The target is a DUF2591 domain-containing protein from an unclassified Mesorhizobium.

Target sequence: MKTALEIVEGMIELFDSPEKWVRDDFAYNAKGYTVTPTSPTAICWCLQGAADRIAGELIFSDDDFATERWDLRQEIKDAFEAELKPQGYVGMVHFNDDENVRFEDIVRVCERVVERLREKAA

Starting binder: MKKAEEIYDEAVEDIRKILKEVDKDNPELAKKLIAFKIRIYRKKLVKSVDKEAYDKMDELLKTARDLFEEFEASN

Predicted starting complex, target first:
Amino acid sequence: MKTALEIVEGMIELFDSPEKWVRDDFAYNAKGYTVTPTSPTAICWCLQGAADRIAGELIFSDDDFATERWDLRQEIKDAFEAELKPQGYVGMVHFNDDENVRFEDIVRVCERVVERLREKAA
Amino acid sequence: MKKAEEIYDEAVEDIRKILKEVDKDNPELAKKLIAFKIRIYRKKLVKSVDKEAYDKMDELLKTARDLFEEFEASN
């Protein structure tokens, strides 16, 4: 199973162009329908959907309060919130779906989270 | 967004009632009933058109987990 650091590093690689990022749902297919983030037909993701895609599991999108992946989910969520709350966002979804947030901002926060997670691991 | 906090509060109250009423020897039933309530309240949160609704859903999941762990620990 991938670590939080490995997942966020993979999210940066996944977000190689603005077309890979979306607001308002976890993932969409080429026809514009919502799909699970791990679907082979998914072509774009929000922040939480991208984490699920890279993890290969639904750590954010399945609403399972009893999941064994809870610690991983919270580790990623907490790392993003540490970067986002000082900017006035309540969390990942608020930031991702804010009309003033651009693709470049999405990539930048992922890079800041990687730096944070690397420092914590050192 | 006035509704997201109220929806959250109602969901937590329902979860607490489930955990009070379900036999402590049957945690799988409690889990199923809580999951059912979460599904109902997620639907309400999504309809609230409150940008914070997803963050309230995350909060509800955490609270449900904390309450369920307390329930299990009391066995």

All structures and binding outcomes here were computed predictions, not laboratory measurements.

Round 1 made two mutations in the binder, A35S and R65V. A35 only grazed target F65, while R65 hydrogen-bonded to the backbone of target F65 and T67 and lay against W70. The pair underperformed the starting design in silico, so the start remained the parent. No reliable pose emerged. Valine cannot make arginine's side-chain hydrogen bonds, a plausible cause, though A35S may have contributed.

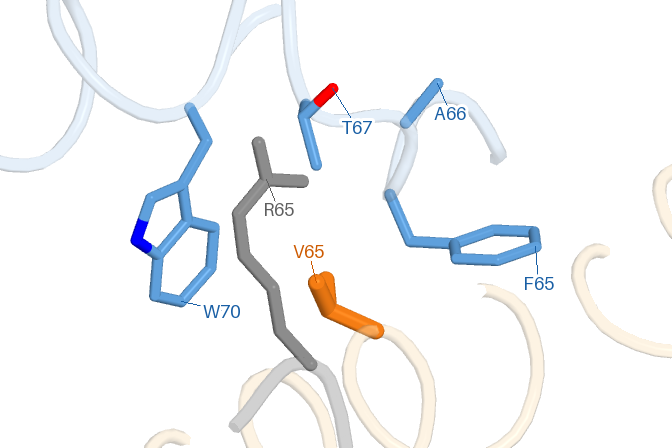
R65V near target F65, T67 and W70, with the old side chain gray, the new one orange and target residues blue. These views use one predicted model apiece and draw its polar contacts as dashes; only those that persist from model to model count as bonds in the text.

Round 2 tried E52S, at a helix 3 position with no stable target contact. The modelled interface was essentially unchanged, and the parent stayed. Serine found no partner either, which probably explains the indifference.

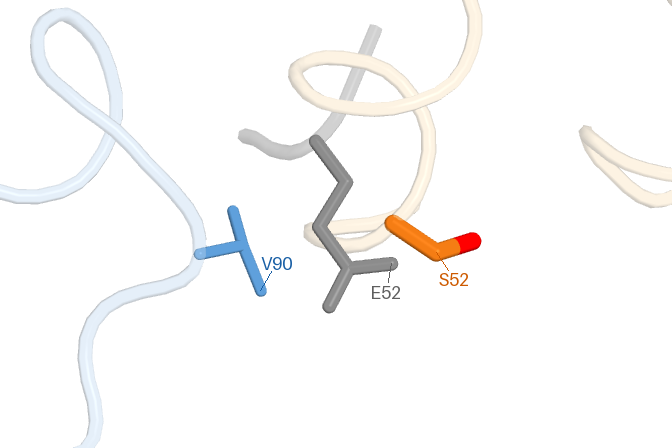
E52S, shown with target V90.

Round 3 introduced V46K in helix 2, where valine had no lasting contact with the target. The modelled interface improved, and this became the parent. The lysine formed a salt bridge with target D97 and hydrogen-bonded to the backbone of target D24. A long, positive side chain apparently reached an acidic patch that valine could not use.

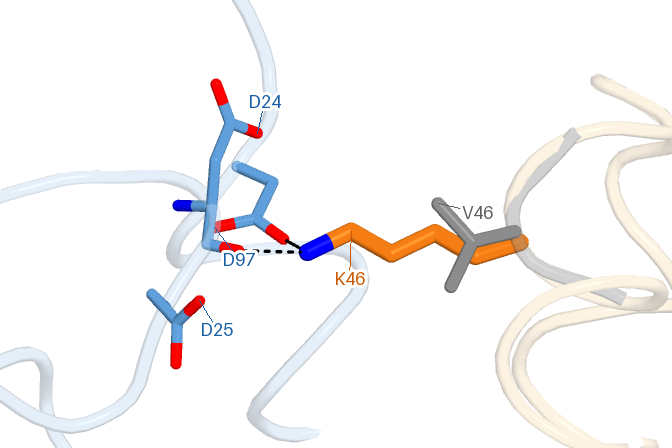
V46K with target D24, D25 and D97, the old binder overlaid on the new pose.

Round 4 combined L61K and R65H in helix 3. L61 rested on target F65, and R65 still engaged target W70 and the backbone of F65 and T67. The variant outperformed the parent in silico, and both mutations were kept. K61 made a salt bridge with target D64 and a hydrogen bond to the backbone of target F60, despite lying near the target's positive R73. H65 retained the bond to the target F65 backbone and packed against F65 and W70. Two salt bridges disappeared, binder R39 to target D63 and binder D58 to target R73. The new contacts presumably outweighed them, but neither mutation could be credited alone.

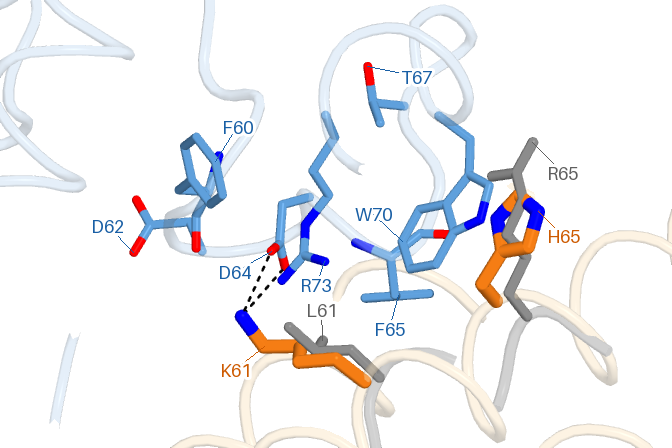
L61K and R65H among target F60, D64, F65, W70 and R73.

Round 5 paired A35H with K62L. A35 now sat against target D63, and K62 lightly brushed target W70. The modelled interface deteriorated sharply, leaving no dependable pose, and the pair was dropped. Histidine may have crowded the target around D63, or removing a lysine may have weakened attraction to this acidic protein.

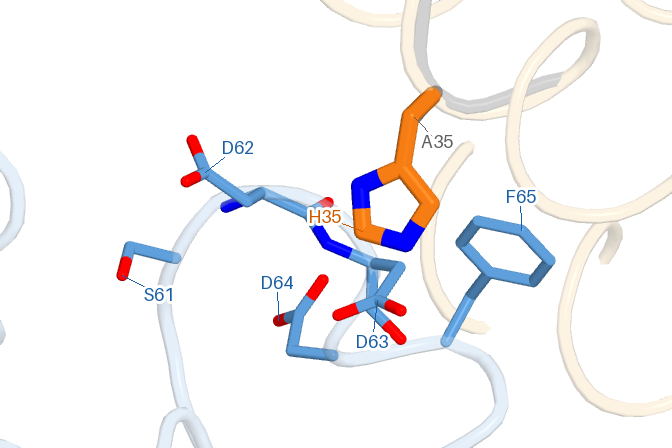
A35H overlaid on the earlier pose, beside target S61 through F65.

In round 6, the mutations were I34V and Y54H. I34 touched target F65, while Y54 covered target V90, V93 and H94. This design underperformed badly in silico and was discarded. It could not be placed with confidence, perhaps because both mutations shrank side chains that shielded hydrophobic target surface.

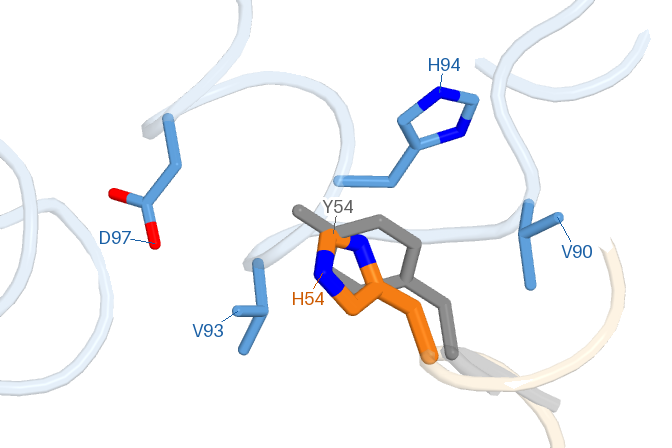
Y54H overlaid on the earlier pose, with target V90, V93, H94 and D97.

Round 7 tested D58W alone. The aspartate formed a salt bridge with target K77 but also lay near the like-charged target E81. A large deterioration of the modelled interface followed, so D58 stayed. There was no trustworthy pose to inspect, but trading a charge pair for a bulky ring was the likely problem.

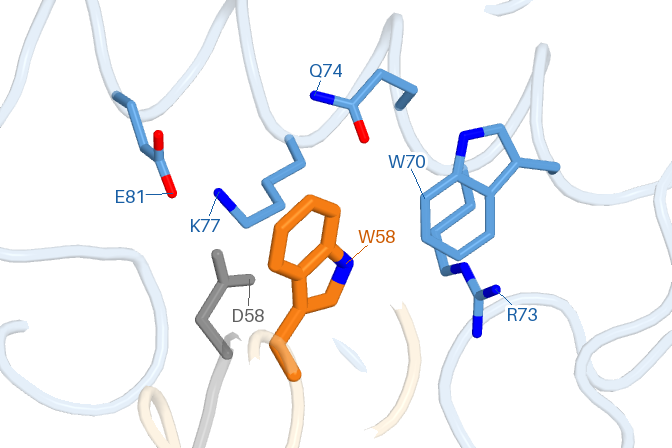
D58W with target W70, R73, K77 and E81.

Round 8 made A64Y, replacing an alanine that packed against target F65. In silico, it underperformed the parent by a wide margin and was set aside. No convincing complex was predicted, possibly because the binder residues surrounding target F65 left no room for another ring.

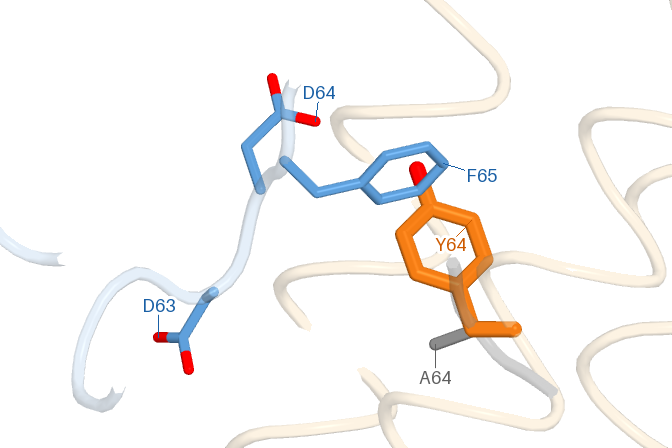
A64Y beside target D63, D64 and F65.

Round 9 brought H65F. The binder's histidine contacted target F65 and W70 and hydrogen-bonded to the F65 backbone. The modelled interface deteriorated severely, and histidine was retained. The variant had no well-defined pose. Phenylalanine offers a ring but no side-chain hydrogen bond, suggesting that aromatic packing alone was insufficient here.

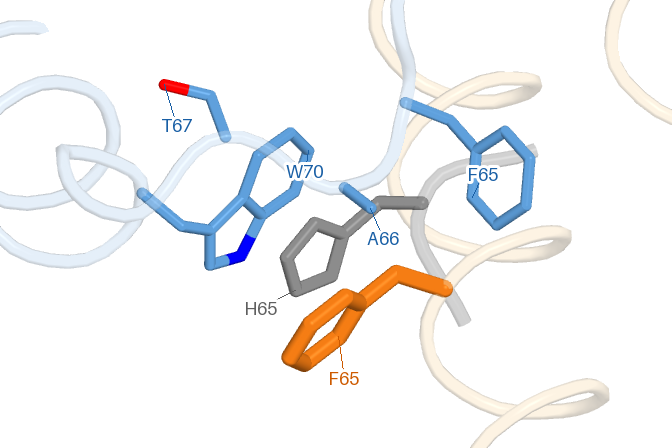
Binder mutation H65F near target F65, A66, T67 and W70.

Round 10 reversed two charges in helix 3 with D55K and E72K. D55 lay against target V90, and E72 had no consistent partner. Together they outperformed the parent in silico and were carried forward. K55 still touched target V90, and K72 just reached target E68. Elsewhere, binder K31 gained a salt bridge to target D63, while binder K51 met target V90 and hydrogen-bonded to the backbone of target G88. A more positive binder probably suited the acidic target, although each mutation's share was unknown.

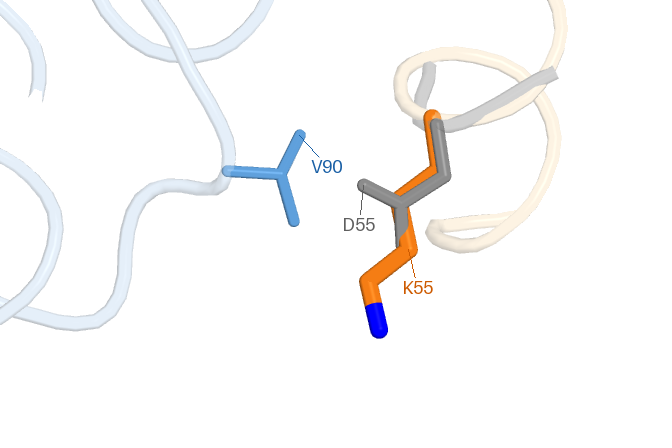
D55K next to target V90.

Round 11 moved to helix 1 with D23A, at a residue making no regular target contact. The modelled interface improved, giving a new parent. Alanine made no steady contact either, and the salt bridge from binder K31 to target D63 was lost, so the contacts did not explain the gain.

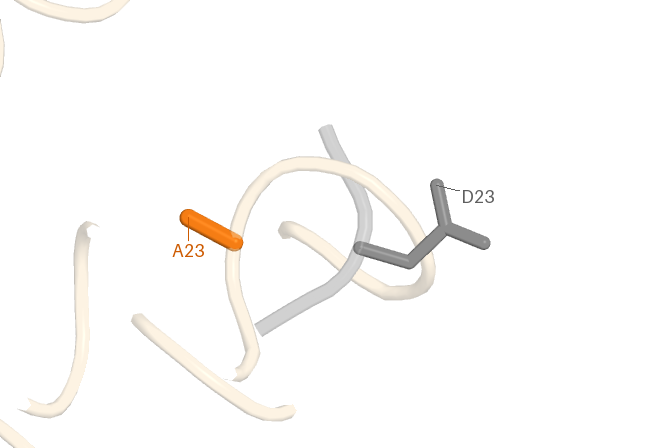
D23A, the old binder overlaid on the new pose, with no target residue near enough to draw.

Round 12 tried K20E, also in helix 1 and also without a stable partner on the target. It performed about level with the parent in silico and was not adopted. Glutamate likewise stayed clear of the target, suggesting that charge did not matter equally everywhere on the binder.

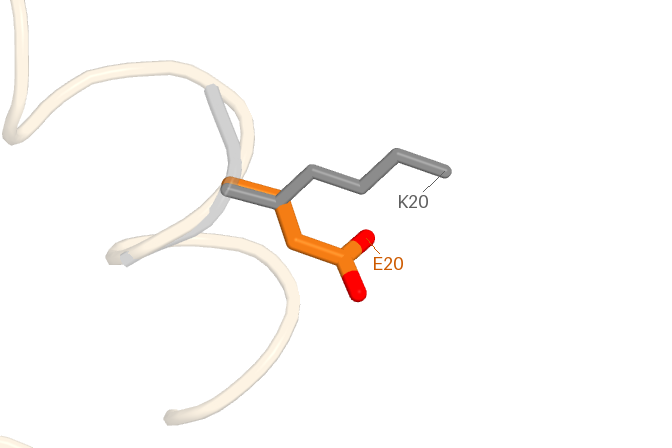
K20E, with no target residue close enough to show.

Round 13 used H65K to replace the histidine that touched target F65 and W70 and bonded to the F65 backbone. The modelled interface deteriorated greatly, and the parent stood. Lysine kept only the W70 contact, and binder K31 and F68 both came away from target A66. The flexible chain seemingly could not hold this stretch of the target as histidine had.

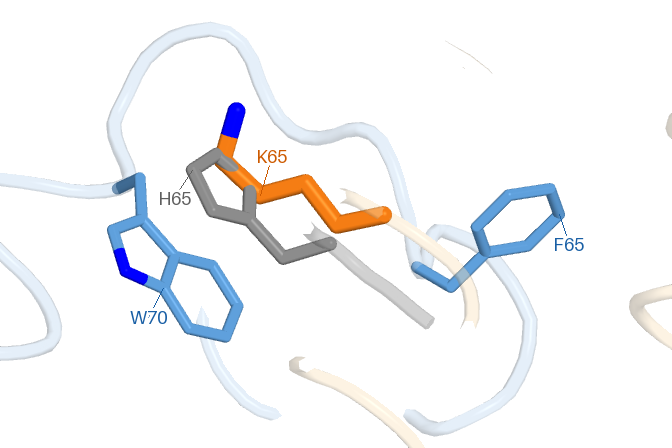
H65K with target F65 and W70.

Round 14 combined K46R and K61R. K46 had salt bridges to target D24 and D97, and K61 had one to target D64. The double mutant heavily underperformed in silico and was rejected. R46 packed against target D24 and V93 but bridged only to D97. R61 left target D64 for target F65 and the S61 backbone, remaining near R73. Binder A35, I38 and R39 gained contacts, but binder H65 lost its hold on target F65 and K31 lost target A66. Preserving charge was evidently not enough, perhaps because arginine's larger head rearranged the interface.

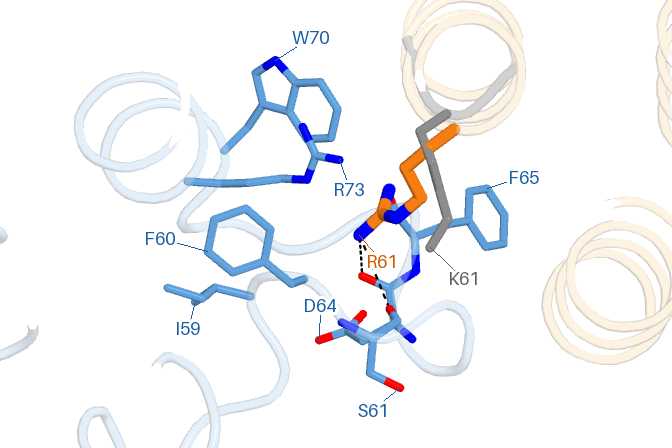
K61R among target S61, D64, F65 and R73.

Round 15 joined I34F with H65N. Both original residues packed against target F65, with H65 also bonding to its backbone and touching target W70. The modelled interface deteriorated steeply, and neither mutation was kept. With no credible pose, the cause was uncertain: phenylalanine may have been too bulky, or asparagine may have lacked histidine's reach and packing surface.

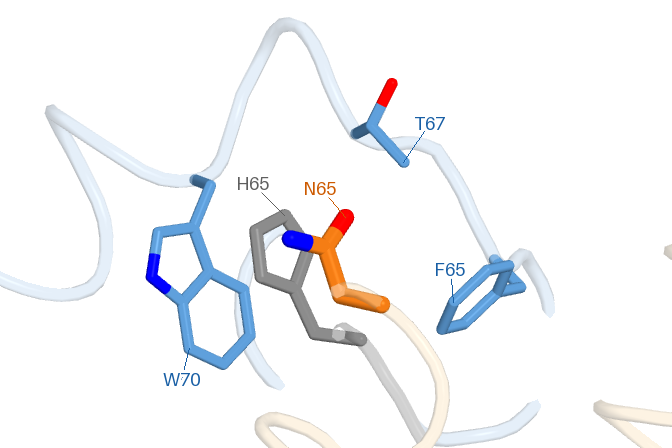
H65N near target F65, T67 and W70.

Round 16 applied D58Y to the aspartate paired with target K77 and close to target E81. It strongly underperformed the parent in silico and went no further. Tyrosine contacted target V90, G91 and V93 and hydrogen-bonded to the target backbone from G91 through H94. These new contacts apparently could not make up for the missing salt bridge.

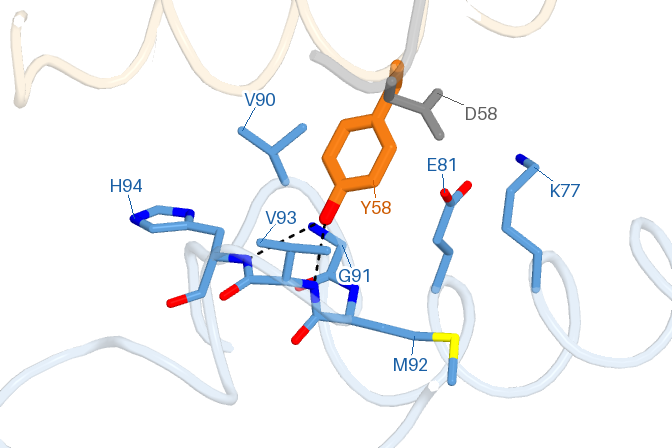
D58Y with target K77, E81 and V90 through H94.

Round 17 made D58E and A64P, changing the partner of target K77 and the alanine against target F65. The result was a major deterioration of the modelled interface, so the parent was unchanged. E58 lost the salt bridge yet stayed near target E81, while P64 still touched target F65. Binder K61 shifted from target D64 onto R73, K62 gained target W70, and K31 lost target A66. Proline may have distorted helix 3, and the longer glutamate may have misplaced its charge.

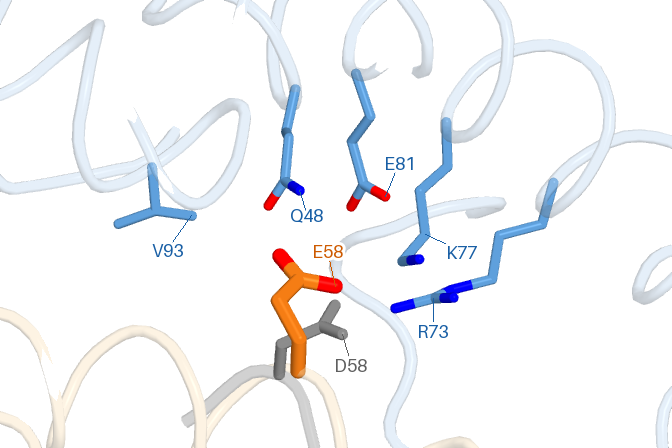
D58E with target R73, K77 and E81.

Round 18 tested A35Y and I38N in helix 2, where A35 met target D63 and I38 met target F65. This variant underperformed drastically in silico and was dropped. No reliable binding geometry was found. Crowding by tyrosine and a polar asparagine beside the target's phenyl ring were both plausible causes.

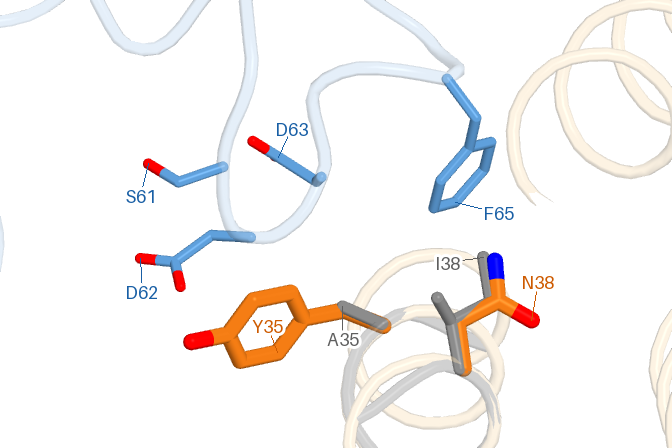
A35Y and I38N overlaid on the earlier pose, with target S61, D62, D63 and F65.

The best design overall came from round 11 and carried D23A, V46K, D55K, L61K, R65H and E72K. It far outperformed the start in silico, with a confidently predicted interface.

Final binder: MKKAEEIYDEAVEDIRKILKEVAKDNPELAKKLIAFKIRIYRKKLKKSVDKEAYKKMDELKKTAHDLFEEFKASN

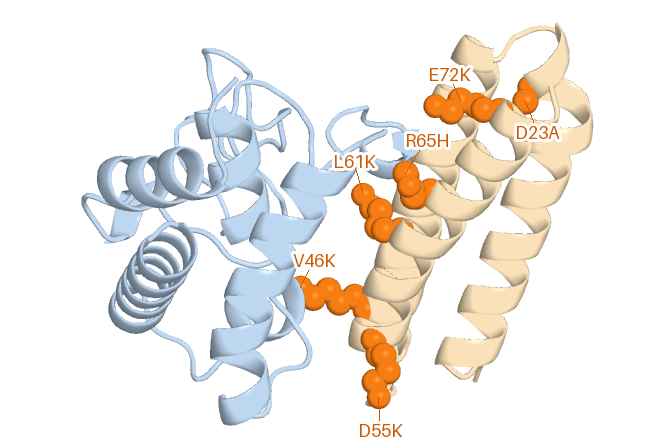
The final complex, with the target pale blue, the binder pale orange and side chains that differ from the start as orange spheres.

The predictions favored a binder that enclosed target F65 using K31, I34, I38, A64, H65 and F68, with binder Y54 covering a second patch at target V90, V93 and H94. At binder position 65, they favored a side chain that both packed and hydrogen-bonded to the target backbone, as histidine did. Around this core they preferred well-placed charges: binder K46 for target D24 and D97, binder K61 for target D64, and a short, acidic binder D58 for target K77. Lysines at binder positions 55 and 72 helped as a pair.

The clearest things to avoid in the modelled binder were aromatics at 58, a bulky ring at 64, and phenylalanine or lysine at 65. Paired mutations argued less directly against enlarging A35, altering I34, I38 or Y54, putting proline in helix 3, or exchanging K46 and K61 for arginine.